The target was a glycosyltransferase, or possibly one domain of it.

Target sequence: MKVSIVVPCFNEEKTVPLFFDEVEKFKGAHEFEYLFIDDGSKDGTLAAIKKLAAAYPYVRFVSFSRNFGKEAALYAGLQASTGDLVTVMDVDLQDPPELLPEMINR

Starting nanobody, numbered sequentially along the chain: QVQLVESGGGLAQAGGSLRLSCAASGRTSSIISIAWFRQPPGKEREFVAAGLWRGGGTYYADSVKGRFTISRDNAKNTVYLQMNSLKPEDTAVYYCAAGRYLPARYAILYDYWGQGTQVTVSS

Structure prediction before any mutation:
């Protein structure tokens, strides 16, 4: 089963790789599609996202020319998603990733 | 083509309890998640709780964690919000919402919304 994970990001250059490493632990037998949405970041957030996308073909992204707000970023990610299931996760892991197996396997 | 109808709102004392119901009808087979949102007087709508339509996968806003519980009656296509240890700041119009995405705290994820039910908690 393919799960799209929509991740809105604004000025999160250090958090992006930490998020990816942590969430990857919960992939199990499922296929993940990461959709990072760079909401016009001013730091190295987009560079961090591009590094992941270069290394992993299932990491995709959208980058805005300026900050349009989290709702616009979420809309773009939902529109671009291709998974059988779609979720949204904050890049700071405010939503615990250990809930993913419970949500996916039901 | 999903309709959601909330009920069970009303007046409660601080420290009391209420149970809200959300009855779903129509093409409910398309629903993956259910959520409760609320709009306090003069404030923007805020997230309360979410979970899987089929049950489980629940999580809560910090302000209600440990006090509110989301649950489902499989036989009735009905979702509940059990609200315990009520506080005056819980006063709001409560909305049930349903959608095709996994449970999350963002309103944009939910395609269907009820009309709302008023909860008033007096001190």
């Amino acid at each position: 089963m393919k799960v799209s994970i929509v991740v809105p990001c604004f000025n999160e250059e250090k958090t992006v790789p930490l998020f990816f490493d942590e969430v990857e632990k919960f992939k199990g037998a499922h296929e993940f599609e990461y959709l990072f949405i760079d909401d016009g970041s001013k730091d190295g957030t987009l560079a961090a996202i591009k590094k992941l996308a270069a290394a992993y073909p299932y990491v995709r992204f959208v980058s805005f020319s300026r900050n349009f707000g989290k709702e616009a970023a979420l809309y773009a990610g939902l529109q671009a998603s291709t998974g059988d299931l779609v979720t949204v996760m904050d890049v700071d892991l405010q939503d615990p990733p250990e809930l993913l197996p419970e949500m996916i396997n039901r | 083509q999903v309709q959601l109808v909330e009920s069970g709102g009303g007046l409660a004392q601080a420290g009391g309890s209420l149970r809200l119901s959300c009855a779903a009808s129509g093409r409910t087979s398309s629903i993956i998640s259910i959520a409760w949102f609320r709009q306090p007087p003069g404030k923007e709508r805020e997230f309360v709780a979410a979970g899987l339509w089929r049950g489980g996968g629940t999580y809560y806003a910090d302000s209600v964690k440990g006090r509110f519980t989301i649950s489902r009656d499989n036989a009735k296509n009905t979702v509940y919000l059990q609200m315990n240890s009520l506080k005056p700041e819980d006063t709001a119009v409560y909305y049930c919402a349903a959608g095709r995405y996994l449970p999350a705290r963002y309103a944009i994820l939910y395609d269907y919304w009820g009309q709302g039910t008023q909860v008033t908690v007096s001190s």

None of these binders was made or tested, so all structures and outcomes are computed predictions.

## Variant 1: L102V

Binder L102, in CDR3, packed against target L85, V86, T87 and M103 and made a backbone-to-backbone hydrogen bond with V86. With L102V, the complex was predicted to be far less stable than that of the starting design, the first template. No reliable pose emerged. Valine branches right beside the backbone, which may have fitted poorly against the target's strand.

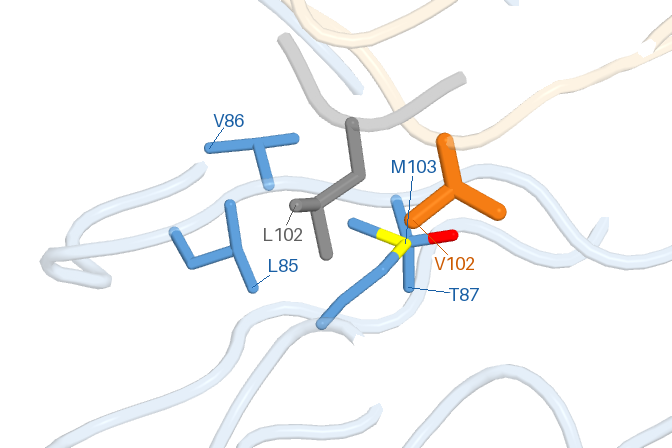
L102V beside target L85, V86, T87 and M103, with the old side chain gray, the new one orange and target residues blue. In every panel, a dashed line is a polar contact in that particular model; the text follows the consensus of the predictions, so the two can differ.

## Variant 2: G55W and I108Y

Binder G55, in CDR2, only grazed target R106, while I108, in CDR3, lay against the helical target residues E71, L74 and Y75. On this prediction, G55W with I108Y made binding much weaker. The binder could not be placed with confidence. Either large ring might have crowded the interface, but their effects could not be separated.

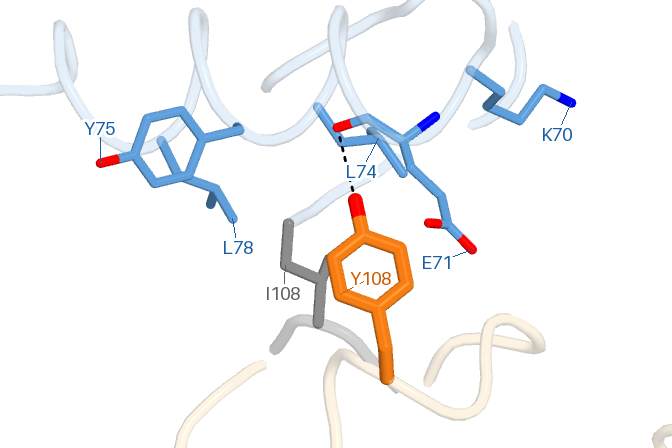
I108Y with target K70, E71, L74, Y75 and L78.

## Variant 3: L102P

This change replaced the binder leucine that paired with the backbone of target V86. The predicted call for L102P was that binding fell steeply. Again there was no dependable pose. Proline lacks an amide hydrogen and restricts the backbone, so it probably disrupted the pairing with the strand.

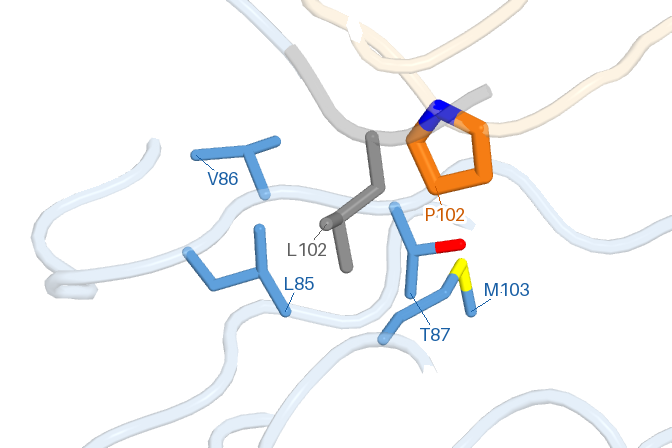
L102P with target L85, V86, T87 and M103.

## Variant 4: G57V

Binder G57, in CDR2, made a backbone hydrogen bond to target E102. Carrying G57V, the binder was predicted to bind better than the template. The valine packed against target E102 and M103, while the hydrogen bond disappeared and binder L52 lost its contact with M103. A small nonpolar side chain covering this helical surface was apparently worth more than the contacts given up. This variant became the template.

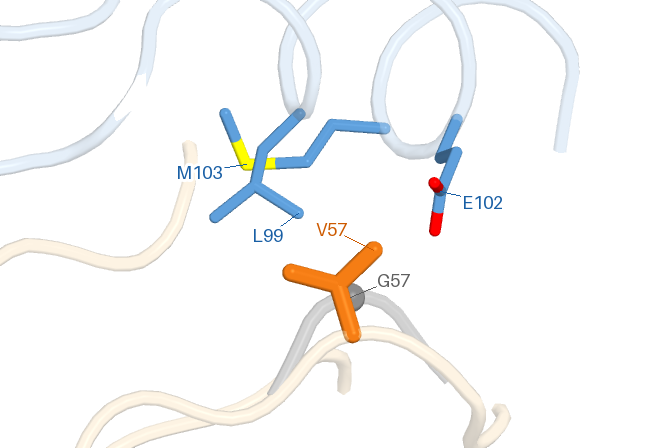
G57V with target L99, E102 and M103.

## Variant 5: G55L and L102G

Binder G55 now had no steady target contact, and L102 still lay against the target's strand and M103. With G55L and L102G, predicted engagement with the target remained about steady, and the template was kept.

L55 brushed target E102, and G102 retained only the backbone bond to target V86. Binder I32 gained packing on target R106, and binder L52 on target E102 and M103. Meanwhile, binder V57 and P103 left target M103, and binder I108 left target Y75. The gains may have offset the losses, and glycine has no side chain to misfit, but neither change was tested alone.

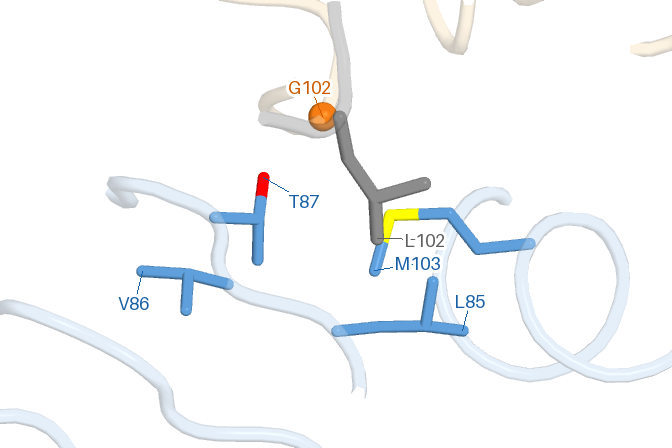
L102G with target L85, V86, T87 and M103.

## Variant 6: L102F and I108Y

Binder L102 packed on target L85, V86, T87 and M103, and binder I108 on target L74, Y75 and L78. With both L102F and I108Y, the modelled complex was far less stable. No trustworthy pose was found. Aromatic rings may have been too bulky for these aliphatic sites, though either change could have been responsible.

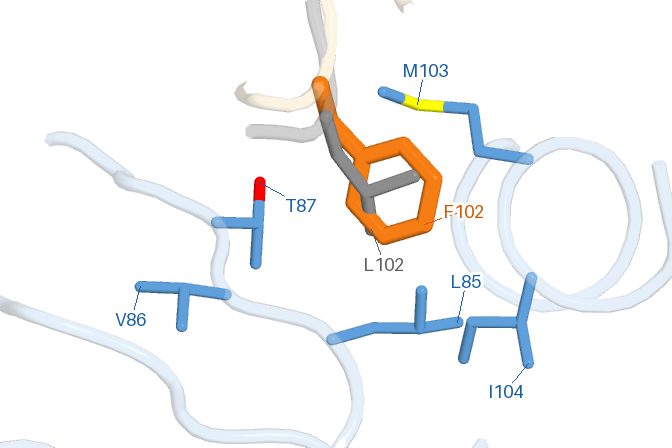
L102F with target L85, V86, T87, M103 and I104.

## Variant 7: R105D

Binder R105, in CDR3, formed a salt bridge with target D95. On this prediction, R105D made binding stronger. The aspartate had no lasting target contact, and binder L52 regained its packing on target M103. These contacts did not fully explain the gain. An exposed salt bridge often contributes little because water competes for both charges, and losing this one may have let the binder settle better. R105D joined G57V in the template.

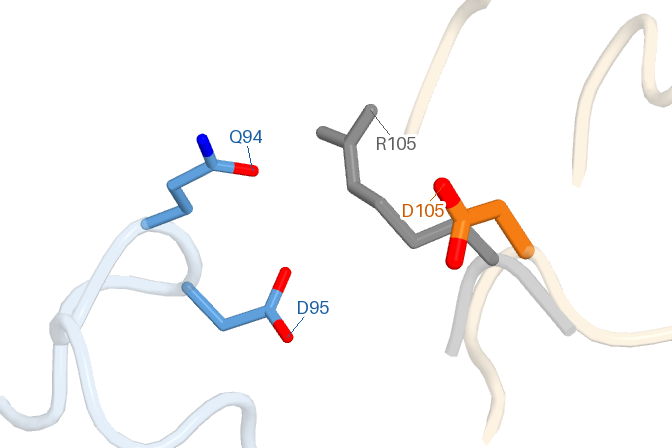
R105D with target Q94 and D95.

## Variant 8: G56D and V57G

In CDR2, binder G56 lightly touched target E102, and V57 packed on target E102 and M103. The computed call for G56D with V57G was that binding went sharply down. D56 made a backbone hydrogen bond to E102 but also brought its negative charge close to that glutamate. G57 barely reached E102, and binder Y59 lost contact with target L99. Charge repulsion and the loss of the previously helpful valine could both have contributed.

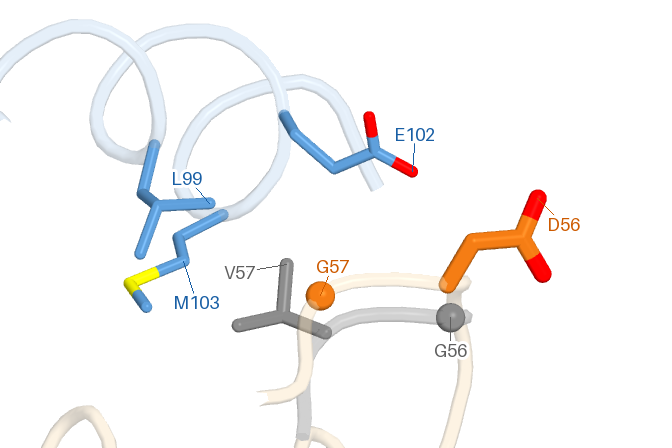
V57G and G56D with target L99, E102 and M103.

## Variant 9: Y106N

Binder Y106, in CDR3, hydrogen-bonded to target K70 and D90 and packed against K70, L74 and V88. Carrying Y106N, the binder was expected to bind far worse than the template. The asparagine kept only the contact with target L74. Although polar, it was probably too short to reach the hydrogen-bond partners and too small to replace the ring's packing.

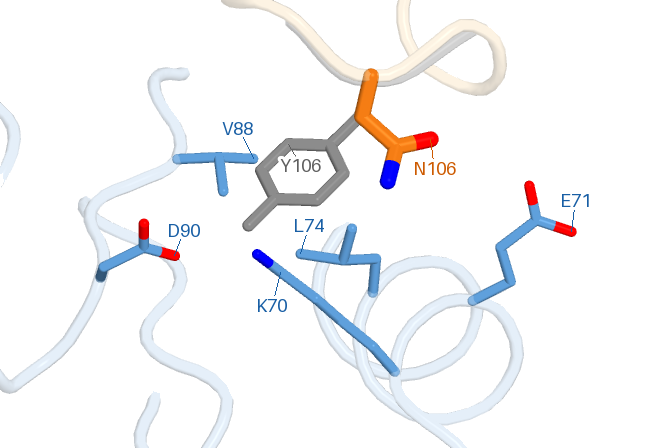
Y106N with target K70, E71, L74, V88 and D90.

## Variant 10: I32Q and Y59F

Binder I32, in CDR1, made glancing contact with target L85 and R106, and binder Y59, in CDR2, packed on target L99. The I32Q and Y59F variant's predicted engagement with the target intensified. Q32 only skimmed L85, and F59 had no consistent target contact. The contacts offered no explanation for the gain, and neither change could be credited alone. Both were carried into the template.

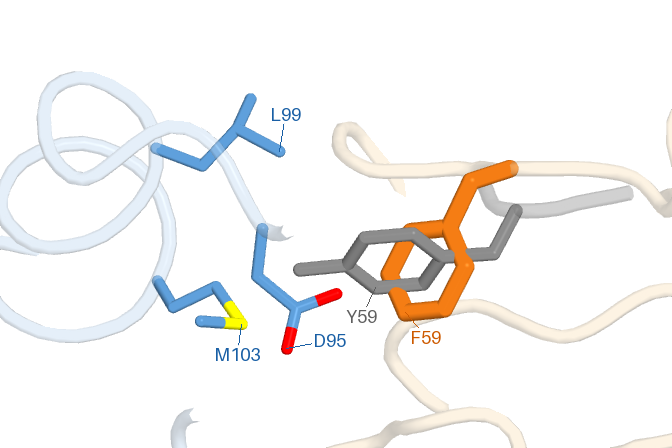
Y59F with target D95, L99 and M103.

## Variant 11: I108F

Binder I108 rested on L74, Y75 and L78 of the target's helix. Once the binder acquired I108F, the complex was predicted to be less stable. The phenylalanine kept L74 and Y75 but touched E71 in place of L78. Trading a leucine for a charged neighbor probably suited the nonpolar ring poorly, and a compact side chain seemed the better match for this surface.

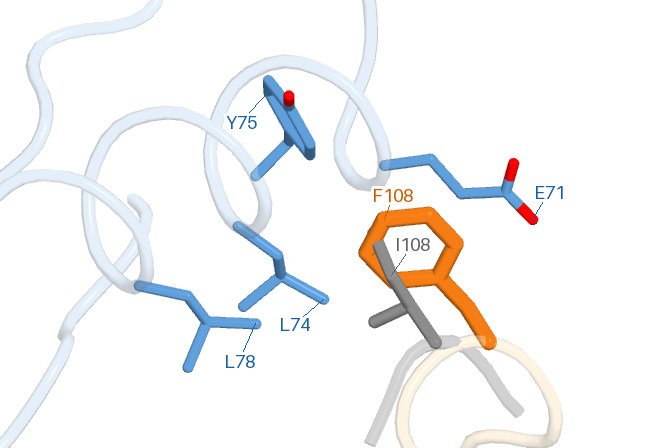
I108F with target E71, L74, Y75 and L78.

## Variant 12: L102I

Binder L102 covered target L85, V86, T87 and M103 alongside its backbone bond to V86. On this prediction, L102I made binding much weaker. Isoleucine kept the bond and most of the packing but lost target L85, and neighboring binder P103 came away from target M103. Since the two side chains are isomers, shape was the likely cause: isoleucine, like valine, branches next to the backbone.

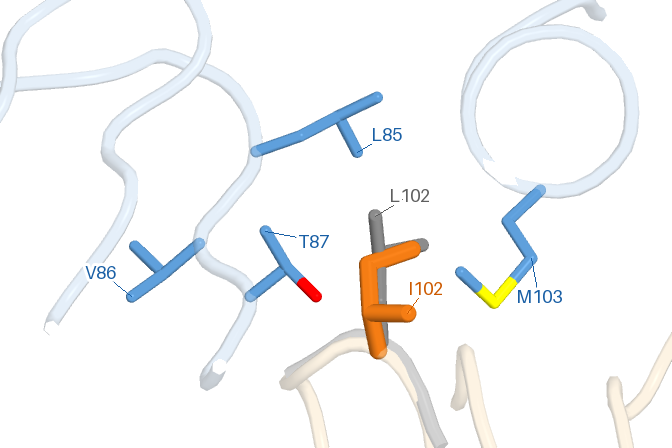
L102I with target L85, V86, T87 and M103.

## Variant 13: Y106I

Binder Y106 joined hydrogen bonds to target K70 and D90 with packing on K70, L74 and V88. For Y106I, the predicted call was that binding went down. Isoleucine touched only target L74, and binder I108 lost target L78. The decline was smaller than with asparagine, perhaps because a nonpolar group suited L74 better. Neither replacement offered tyrosine's combination of a broad ring and a polar tip.

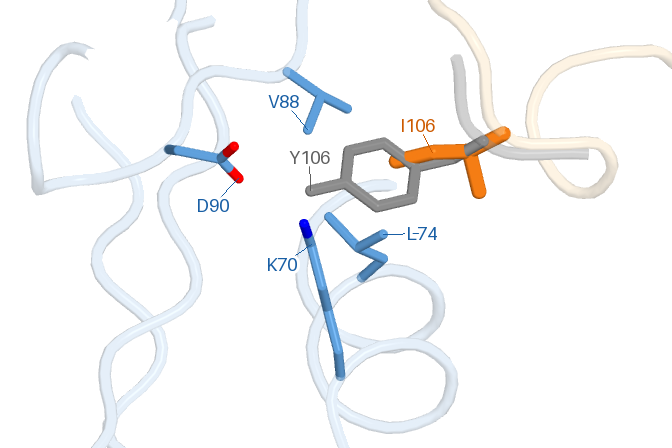
Y106I with target K70, L74, V88 and D90.

## Variant 14: R54S and V57G

Binder R54, in CDR2, hydrogen-bonded to the backbone of target E102 and M103, the residues on which binder V57 packed. Carrying R54S and V57G, the binder was predicted to bind far worse than the template.

S54 only grazed target R106, and G57 returned to its backbone bond with target E102. Binder L52 gained packing on target R106 and binder G55 a backbone bond to it, while binder D105 came near the like-charged target D90. The new contacts apparently could not replace the arginine's long reach and the valine's packing, though the share of each change was unknown.

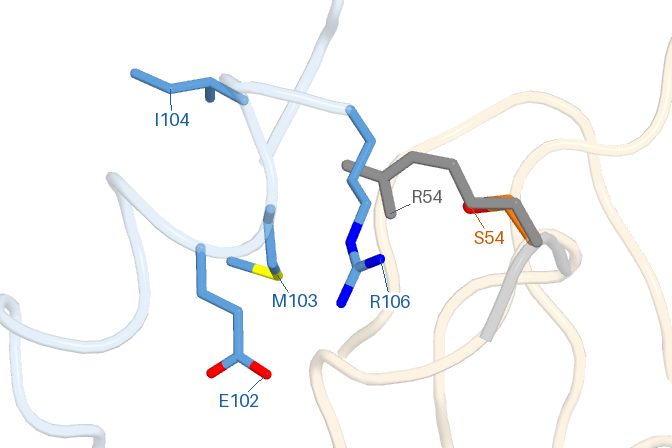
R54S with target E102, M103, I104 and R106.

## Variant 15: L52P

Binder L52, in CDR2, packed against target M103. The L52P variant's modelled engagement with the target faded greatly. Proline made no steady contact, and binder R54 and V57 both lost their hold on M103, although V57 picked up target L99. The spread of these effects suggested that proline had reshaped the loop as well as removing a nonpolar contact.

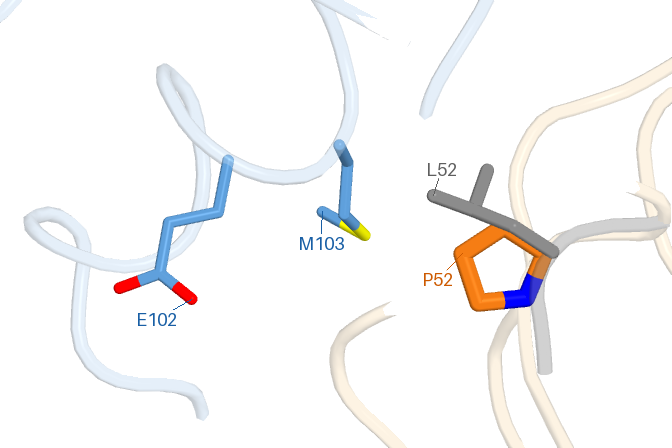
L52P with target E102 and M103.

## Variant 16: L102V

The first change was repeated on the current template, where binder L102 still touched target L85, V86, T87 and M103. With L102V, the complex was again predicted to be far less stable. This time a pose emerged, and valine kept all those partners and the backbone bond. Binder Q32 gained packing on target L85, but binder P103 lost target M103, as it had with isoleucine. That loss also occurred in the glycine variant without a net penalty, so the contacts did not account for so large a drop.

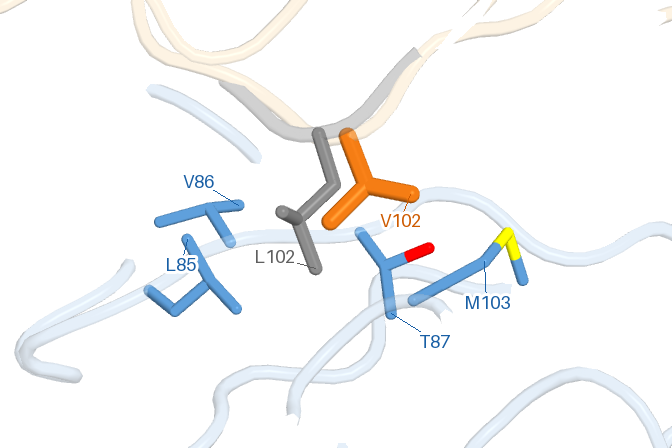
L102V with target L85, V86, T87 and M103.

## Variant 17: L109I

Binder L109, in CDR3, packed between target L78 on the helix and V88 on the strand. On this prediction, L109I left binding about the same. Isoleucine touched both residues only lightly, and binder I108 lost target L78. This site seemed to tolerate looser packing from a similar nonpolar side chain, but the template kept its leucine.

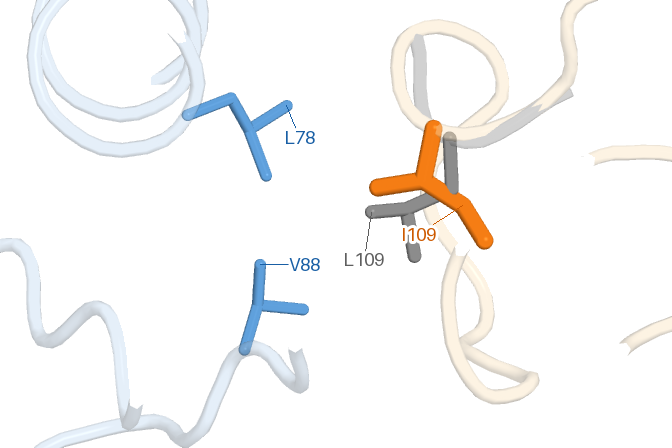
L109I with target L78 and V88.

## Variant 18: L102Y

Binder L102 sat against the target's L85 to T87 strand and M103, with its backbone bonded to V86. The computed call for L102Y was that binding dropped sharply. No convincing pose was obtained. Tyrosine's rigid ring was probably too large to fit while the backbones stayed paired.

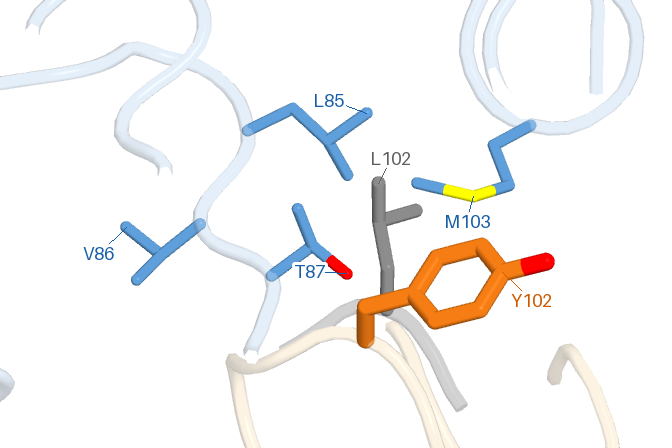
L102Y with target L85, V86, T87 and M103.

## The final design

The best design was variant 10, carrying I32Q, G57V, Y59F and R105D. It had a confidently modelled interface and was predicted to bind far better than the starting nanobody.

Final sequence: QVQLVESGGGLAQAGGSLRLSCAASGRTSSIQSIAWFRQPPGKEREFVAAGLWRGGVTFYADSVKGRFTISRDNAKNTVYLQMNSLKPEDTAVYYCAAGRYLPADYAILYDYWGQGTQVTVSS

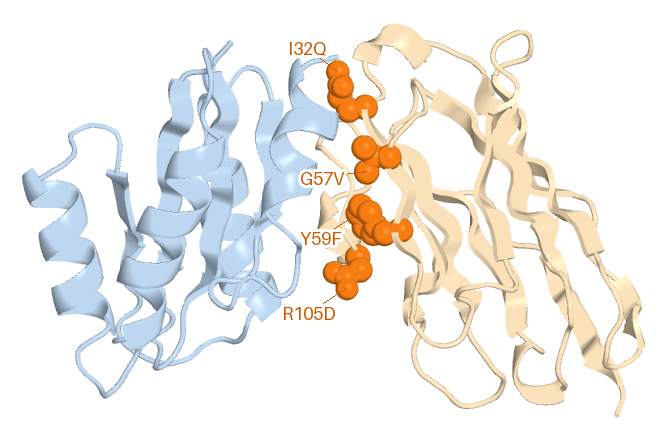
The whole final complex, with the target pale blue, the binder pale orange and the side chains that differ from the start as orange spheres.

## What this target wants from a binder

The predictions favored a largely nonpolar CDR3 surface held by a few hydrogen bonds. At binder position 102 they favored leucine, packed on target L85, V86, T87 and M103 and paired with the V86 backbone. Valine, isoleucine, proline and tyrosine fared badly there, and glycine broke even only in the company of G55L. Position 106 was best as tyrosine, which reached target K70 and D90 while covering L74 and V88. Position 108 suited isoleucine over an aromatic ring, and 109 accepted leucine or isoleucine. Binder Y101, on target L78 and V86, and binder P103, on target M103, completed this surface but were never varied.

In CDR2, the predictions favored leucine at 52 and valine at 57 against target M103, with R54 bonding to the backbone of target E102 and M103. They argued against proline at 52 and, less conclusively, against shortening R54 or placing an acidic residue near target E102. The salt bridge to target D95 was dispensable: aspartate was favored over arginine at binder position 105. Q32 and F59 were favored as a pair, for reasons the contacts did not reveal.